A minibinder against a cytoplasmic protein from Vibrionaceae

The binder covered a surface where a helix lay beside a stretch of strands on its target, a cytoplasmic protein from Vibrionaceae. Nonpolar side chains there were interspersed with charged groups, amides and accessible backbone.

Target sequence: MKESITTTVTVSGNGNTKQAAFSSALNNIQKTILKDNEQVILRIEPVDVKLINAEKKERIEKFMFFFLPRNKTSYSVTLDVTVNVTIINIDQLDFKSI

Starting binder sequence: NSKEERERINGRLAVQLGAILARAVGDEEQLAKYERMAERMGIKLPEENPEFDRKFQELLDKL

Backbone model:
Amino acid sequence: MKESITTTVTVSGNGNTKQAAFSSALNNIQKTILKDNEQVILRIEPVDVKLINAEKKERIEKFMFFFLPRNKTSYSVTLDVTVNVTIINIDQLDFKSI
Amino acid sequence: NSKEERERINGRLAVQLGAILARAVGDEEQLAKYERMAERMGIKLPEENPEFDRKFQELLDKL
């Protein structure tokens, strides 16, 4: 039987660009939902997003002085993502798949 | 056998979710990769959600 629920998950990610940090956080959505659910998940649809926290960290790597100093930038974000999750009971899936 | 079916379903979810997220981030190259992968796997990508994509892109632009 196909069931749909709406839930909000908090995910965090990091990267060396803003885009990478957001992608990292969003990639954790599936893992978070799968770990909390024993049912078979057919679909995860993100429907809303809110920024909870964003941090930017810049460092100059002095240990690499010989090769010219470079800025190391790190972004860290925490998001609340609202998702619609569609699940199917595994027992029903097995019967229907025959 | 049920582990293999779960892995197949999880692989489909990863491609579908990956495409949604690549679209929201504005990474057209990554989106194209997921679109080709979905075609090879014979799966349908989820419908676009312009409201979600817009909200997400606004957050990216502000940071």

The target's helix presented Lys18, Phe22, Leu26 and Gln30, and its strands contributed most of the stretch from Val40 to Leu51. The 63-residue binder met this surface mainly with its first and third helices. All structures and binding outcomes described here were computed, not measured. Each candidate was made from the template, the best design up to that point.

1. Binder Leu63 to Gln changed the last residue of the chain, which had packed against target Lys18, Phe22 and Ala54 and made a backbone hydrogen bond to Lys18. The candidate was predicted to bind more weakly. It could not be placed reliably on the target, so no new contacts were available to explain the decline in this background.

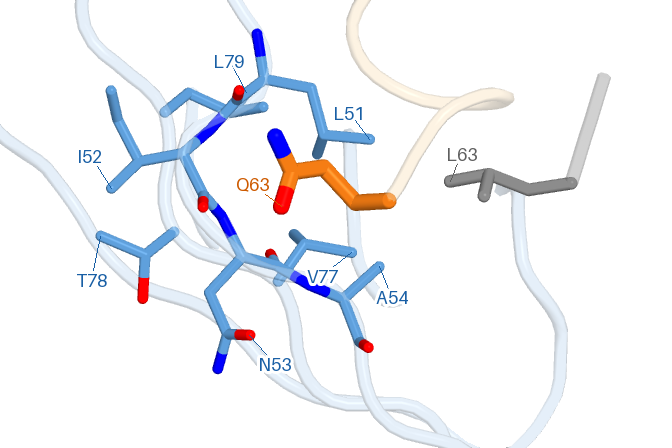
Binder Leu63 to Gln, laid onto the earlier design's pose, with the old side chain gray, the new one orange and target residues, including Leu51, Ala54 and Val77, blue. In every panel, a dashed line is a polar contact in that particular model; the text follows the consensus of the predictions, so the two can differ.

2. Binder Leu17 to His was paired with Lys55 to Tyr. The leucine, in the first helix, had rested on target Gln30 and Pro46, and the lysine, in the third, had formed a salt bridge with target Asp48. Weaker binding was predicted, with no dependable pose. A polar ring in the leucine's place or the lost charge pair could have been responsible.

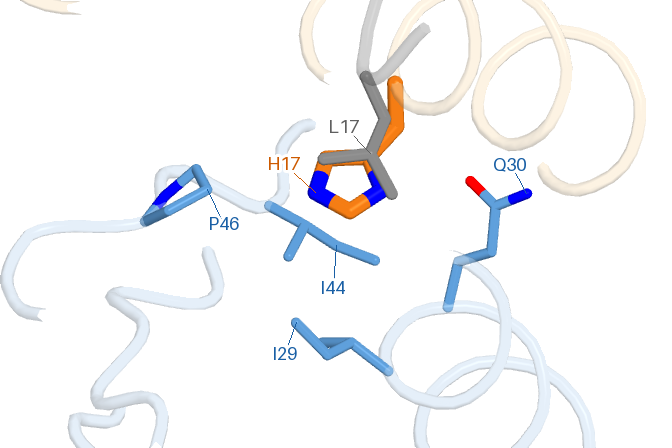
Binder Leu17 to His, with target Ile29, Gln30, Ile44 and Pro46.

3. Binder Leu60 to Ala shortened a third-helix side chain that had lain against target Lys18 and Phe22. This design was predicted to bind more weakly than the template. Its placement was uncertain, but a methyl group was probably too short to cover the phenylalanine ring.

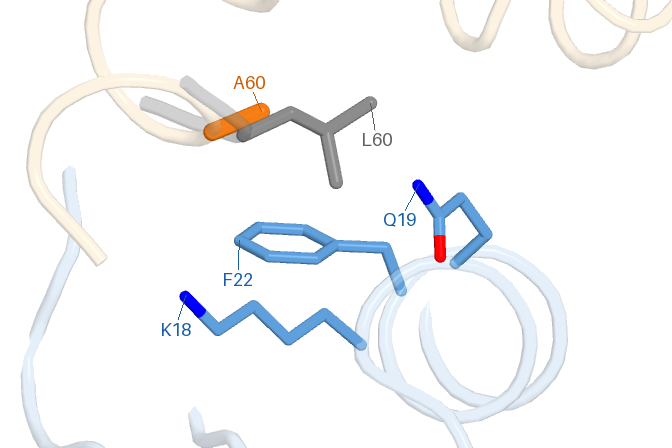
Binder Leu60 to Ala, beside target Lys18, Gln19 and Phe22.

4. Binder Lys55 to Asn replaced the salt-bridge partner of target Asp48 with a neutral amide. Predicted binding was about the same, and the template was retained. Asn55 hydrogen-bonded to the same aspartate, suggesting that a neutral donor could stand in for the positive charge.

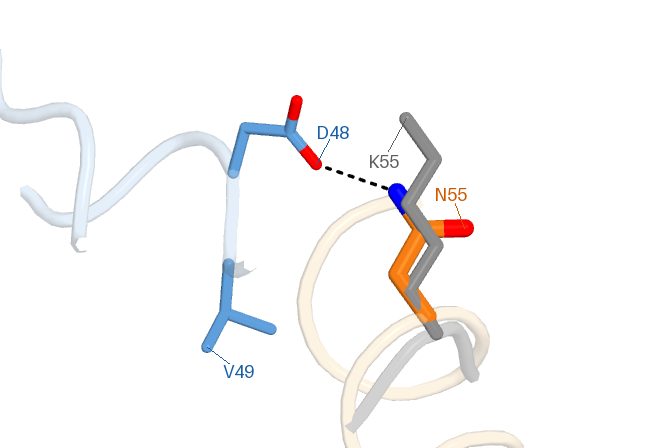
Binder Lys55 to Asn, with target Asp48 and Val49.

5. Binder Leu21 to Asn put a polar group in the first helix, where leucine had packed against target Leu26. The candidate was predicted to bind more tightly and became the template. Asn21 kept that packing and added a hydrogen bond to the backbone of target Leu26, although binder Leu13 lost contact with target Leu42. The amide probably helped by adding a directional bond to an existing contact.

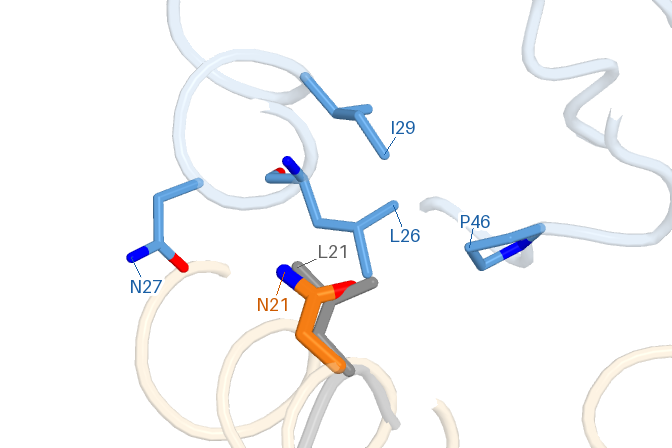
Binder Leu21 to Asn, near target Leu26, Asn27, Ile29 and Pro46.

6. Binder Ile9 to Val and Ala14 to Gly trimmed the first helix. The isoleucine had touched target Val40, and the alanine's backbone had hydrogen-bonded to target Gln30. Together the substitutions weakened predicted binding. Val9 still reached its partner, while Gly14 only grazed the glutamine. Glycine may have loosened the helix, though the smaller valine could also have contributed.

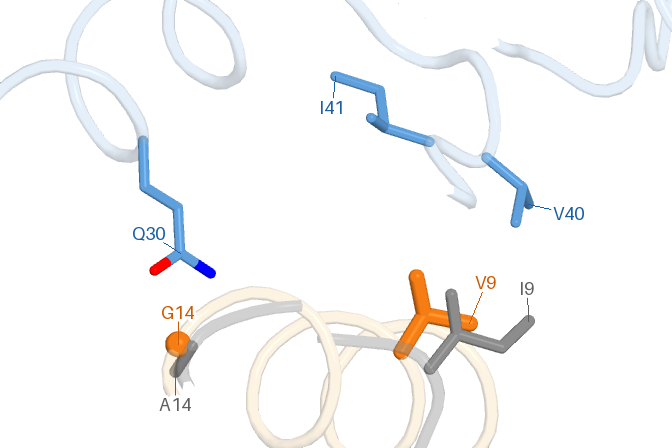
Binder Ile9 to Val and Ala14 to Gly, with target Gln30, Val40 and Ile41.

7. Binder Asn10 to Gln, in the first helix, came with Lys55 to Ala. The asparagine had made a backbone hydrogen bond to target Gln30, and the lysine had paired with target Asp48. The result was predicted to bind more weakly. Gln10 kept its bond and reached target Leu34, whereas Ala55 scarcely met target Asp48 and Val49. Leaving the aspartate without a partner was a plausible cost, but neither substitution was tried alone.

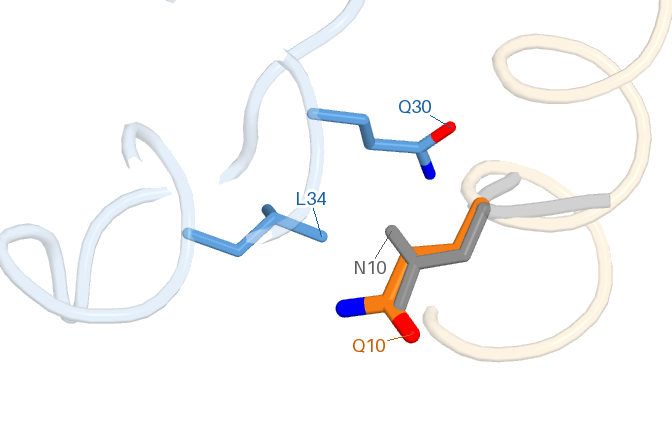
Binder Asn10 to Gln, beside target Gln30 and Leu34.

8. Binder Leu60 to Lys and Leu63 to Ile altered residues that had both packed against target Lys18 and Phe22, with Leu63 also reaching target Leu51 and Ala54. Predicted binding was essentially unchanged, and neither was carried forward. Both new residues met the phenylalanine, and Ile63 kept the old contacts except target Leu51, while binder Val25 lost its hydrogen bond to target Gln19. Lysine's long hydrocarbon stem may have partly imitated leucine.

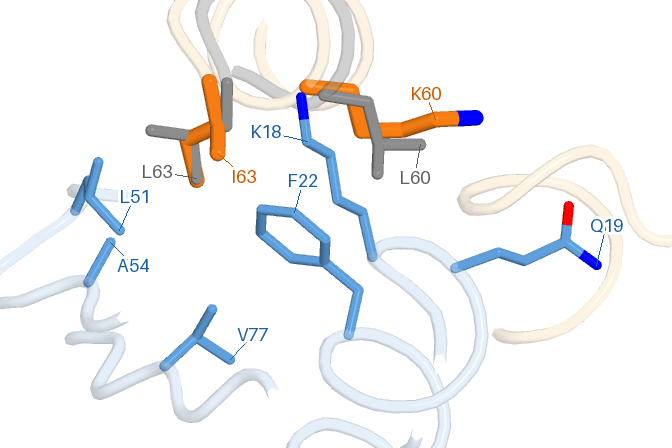
Binder Leu60 to Lys and Leu63 to Ile, with target Lys18, Phe22, Leu51 and Ala54.

9. Binder Asn49 to Asp introduced a charge at a loop position that had brushed target Glu45, Pro46 and Val47. The candidate was predicted to bind far more weakly. No reliable pose emerged, so repulsion from the target's glutamate remained only a possible explanation.

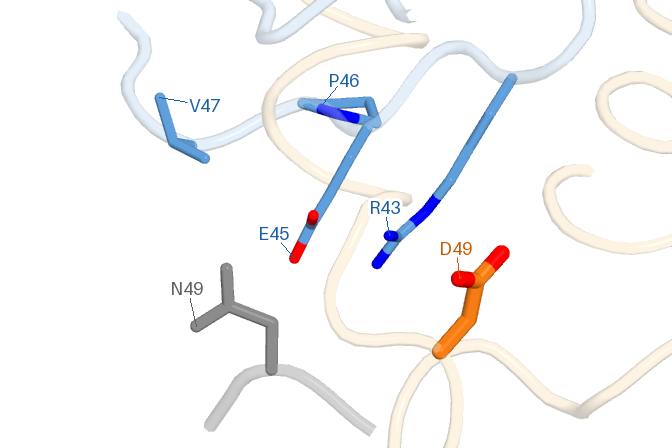
Binder Asn49 to Asp, laid onto the earlier design's pose, near target Arg43, Glu45, Pro46 and Val47.

10. Binder Leu60 to Trp placed a large aromatic group where leucine had met target Lys18 and Phe22. Much weaker binding was predicted, and the complex could not be modelled with confidence. The rigid indole was probably too bulky for a site that accommodated leucine or a flexible lysine.

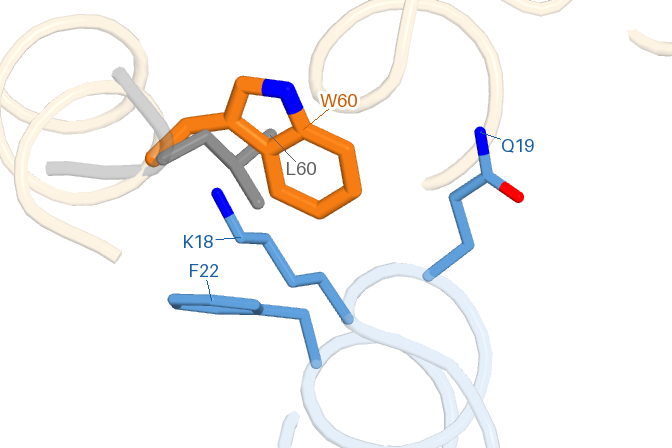
Binder Leu60 to Trp, with target Lys18, Gln19 and Phe22.

11. Binder Arg6 to Asn was combined with Asp27 to Gln. The first-helix arginine had hydrogen-bonded to the backbone of target Glu38, and the loop aspartate had lightly touched target Gln19. This pair was predicted to bind far more weakly. Neither new residue held a steady contact, and binder Ala14 lost its bond to target Gln30. Asparagine probably lacked arginine's reach, although the loop change may have mattered too.

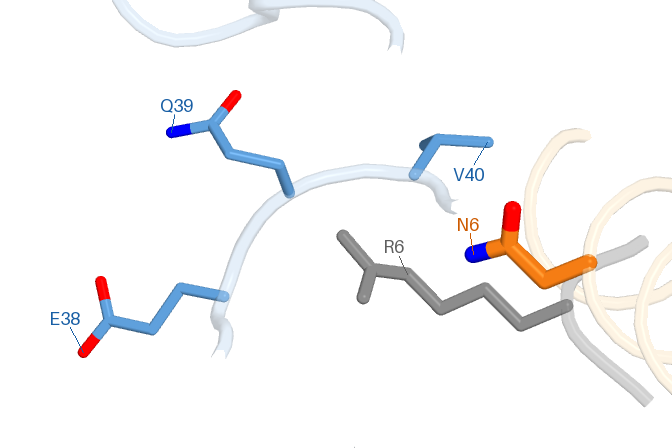
Binder Arg6 to Asn, near target Glu38, Gln39 and Val40.

12. Binder Leu63 to Gln was made again, now on the template carrying Asn21. The leucine had contacted target Lys18, Phe22, Leu51 and Ala54. The candidate was predicted to bind more tightly and became the template. Gln63 kept the backbone hydrogen bond to target Lys18 and lay against target Phe22 and Leu51. These contacts did not explain the gain, but the contrast with the first candidate suggested that the effect depended on binder residue 21.

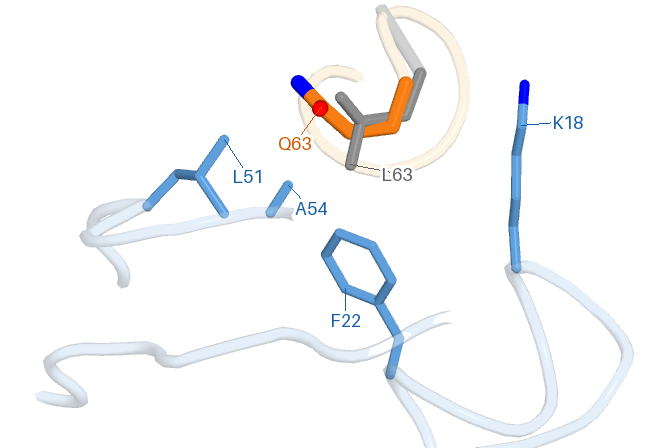
Binder Leu63 to Gln, with target Lys18, Phe22, Leu51 and Ala54.

13. Binder Gln30 to Glu, in the second helix, accompanied Glu48 to Pro, in a loop. Neither old residue had steadily touched the target. Tighter binding was predicted, and both substitutions entered the template. The new residues also made no lasting contact, but binder Val25 gained packing with target Phe22, and binder Phe56 with target Leu79. Proline may have stiffened the loop and settled the helices, though its effect was not separated from the glutamate's.

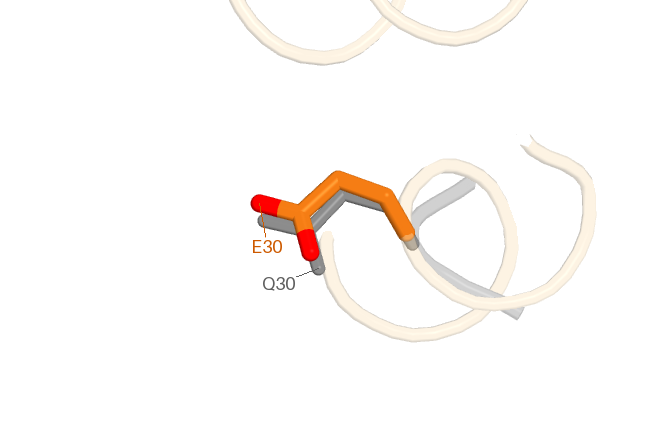
Binder Gln30 to Glu, with no target residue close enough to be drawn.

14. Binder Glu30 to Gln and Gln63 to Leu restored two starting residues. In this template the glutamate had no steady partner, and Gln63 only skimmed target Lys18. The reverted design was predicted to bind more weakly. Leu63 recovered its earlier contacts, but binder Asn21 lost a hydrogen bond it had acquired to target Asn27, and binder Leu59 shifted from target Lys50 to Phe22. Extra packing at the chain end apparently did not offset the other changes.

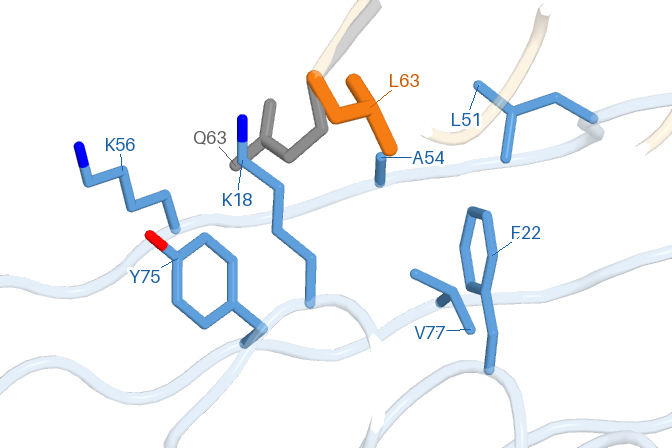
Binder Gln63 to Leu, among target residues including Lys18, Phe22, Leu51 and Ala54.

15. Binder Leu13 to Gln and Phe52 to Arg made nonpolar positions in the first and third helices polar. The leucine had packed against target Ile41 and Arg43, and the phenylalanine had covered target Pro46 through Val49. Predicted binding weakened sharply. Gln13 met target Arg43 and Ile44, while Arg52 held only target Pro46, through packing and a hydrogen bond to its backbone. Among other shifts, binder Phe56 left target Phe22 and Leu79. Lost nonpolar coverage probably outweighed the new bonds.

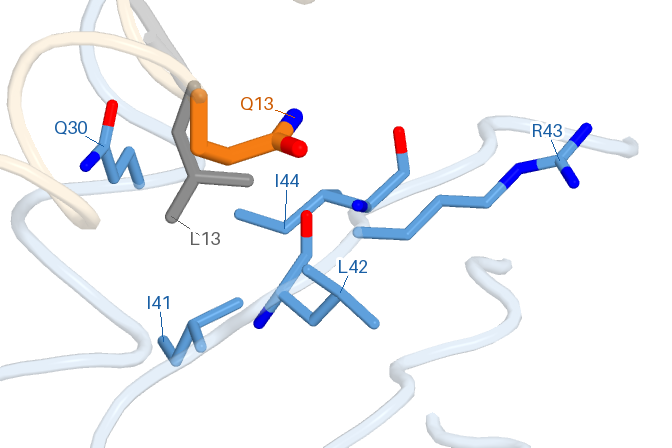
Binder Leu13 to Gln, with target Gln30 and Ile41 through Ile44.

16. Binder Ala14 to Leu and Ile20 to Tyr enlarged first-helix residues that had, respectively, bonded to target Gln30 and rested on target Pro46. The candidate was predicted to bind more weakly. Leu14 kept the backbone bond, and Tyr20 packed against target Glu45 and Pro46, hydrogen-bonding to the proline's backbone. However, binder Asn21, Val25 and Phe56 lost their respective contacts with target Asn27, Phe22 and Leu79, suggesting that the added bulk displaced the binder.

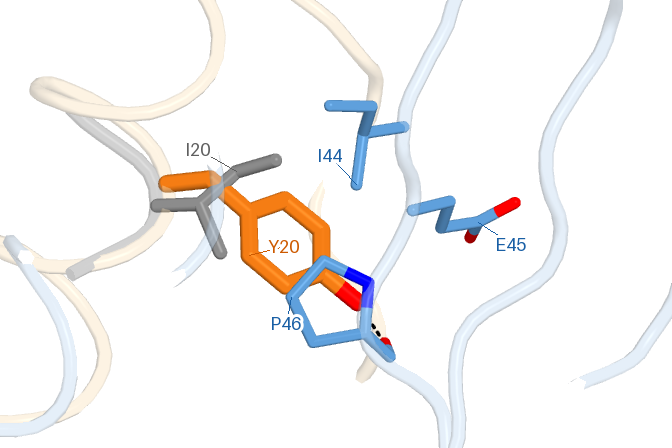
Binder Ile20 to Tyr, beside target Ile44, Glu45 and Pro46.

17. Binder Ala14 to Ser was joined by Gln63 to Glu. The alanine's backbone had bonded to target Gln30, and the terminal glutamine had grazed target Lys18. The prediction was for weaker binding. Ser14 retained its bond, Glu63 packed against the lysine with a backbone hydrogen bond, and binder Leu59 traded target Lys50 for Phe22. The contacts gave no clear cause, although serine's lower helix propensity was a possibility.

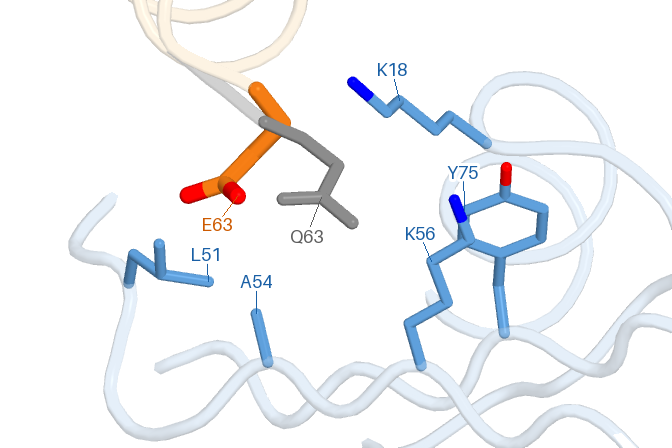
Binder Gln63 to Glu, near target Lys18, Leu51, Ala54 and Lys56.

18. Binder Ala14 to Gln and Asn21 to Asp changed the residue bonded to target Gln30 and the one bonded to target Leu26 and Asn27. This design was predicted to bind far more weakly. Gln14 hardly reached its partner, and Asp21 bonded to target Ser23 instead, while still touching target Leu26. Binder Leu17 and Val25 also lost contacts. Charged aspartate cannot donate a side-chain hydrogen bond, which may have unsettled the helix, but Gln14 could have shared the cost.

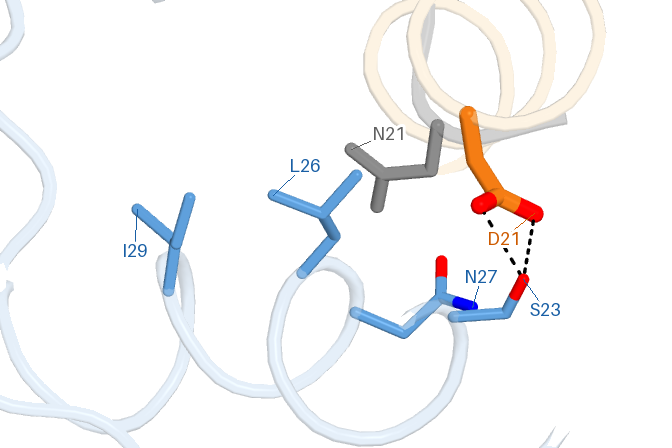
Binder Asn21 to Asp, with target Ser23, Leu26, Asn27 and Ile29.

19. Binder Asn49 to Trp enlarged the loop residue that had lightly met target Glu45, Pro46 and Val47. Far weaker binding was predicted. Trp49 packed against target Val47, but binder Val25 lost packing with target Gln19 and Phe22, as did binder Phe56 with target Leu79. Making room for the ring may have tilted the binder away from these partners.

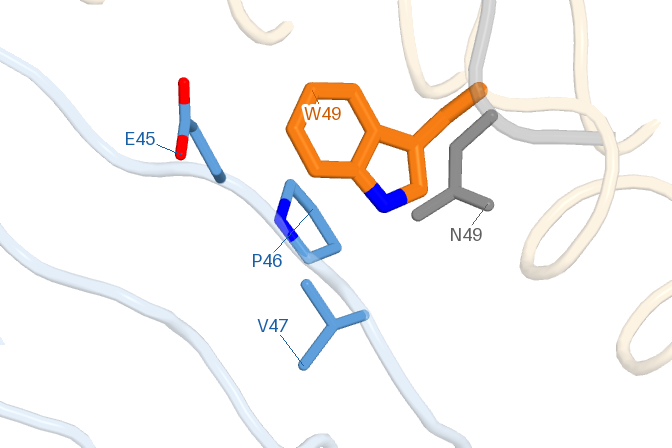
Binder Asn49 to Trp, beside target Glu45, Pro46 and Val47.

The best design was candidate 13, which carried binder Leu21 to Asn, Gln30 to Glu, Glu48 to Pro and Leu63 to Gln. It was predicted to bind far more tightly than the starting design, with a confidently modelled interface.

Final binder sequence: NSKEERERINGRLAVQLGAINARAVGDEEELAKYERMAERMGIKLPEPNPEFDRKFQELLDKQ

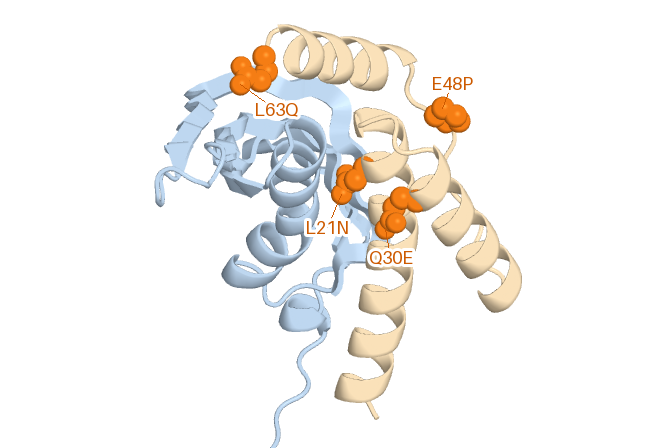
The whole final complex, with the target pale blue, the binder pale orange and the side chains that differ from the start as orange spheres.

The predictions favored a binder that combined nonpolar packing with well-placed hydrogen bonds. Along the first helix, aliphatic Ile9, Leu13, Leu17 and Ile20 followed the target strand from Val40 to Pro46, and binder Val25 met target Gln19, Phe22 and Ser23. A long donor at binder position 6 reached the backbone of target Glu38, the binder backbone at positions 10 and 14 engaged target Gln30, and a neutral amide at position 21 suited target Leu26 and Asn27.

In the third helix, the predictions favored aromatic Phe52 over target Pro46 through Val49, aromatic Phe56 against target Phe22, Leu26, Val49 and Leu79, and Leu59 along target Val49 through Leu51. Binder position 55 suited a positive charge or a neutral donor for target Asp48, and position 60 a leucine-like chain against target Phe22. Binder Gln63 helped only once Asn21 was present, and Glu30 and Pro48 helped as a pair.

The predictions disfavored alanine or tryptophan at binder position 60, and aspartate or tryptophan at position 49, despite its light contact. Every candidate that replaced binder Ala14, shortened Arg6, put an acid at position 21, or made Leu13, Leu17 or Phe52 polar was also predicted to bind more weakly, although each of those changes came with a second substitution.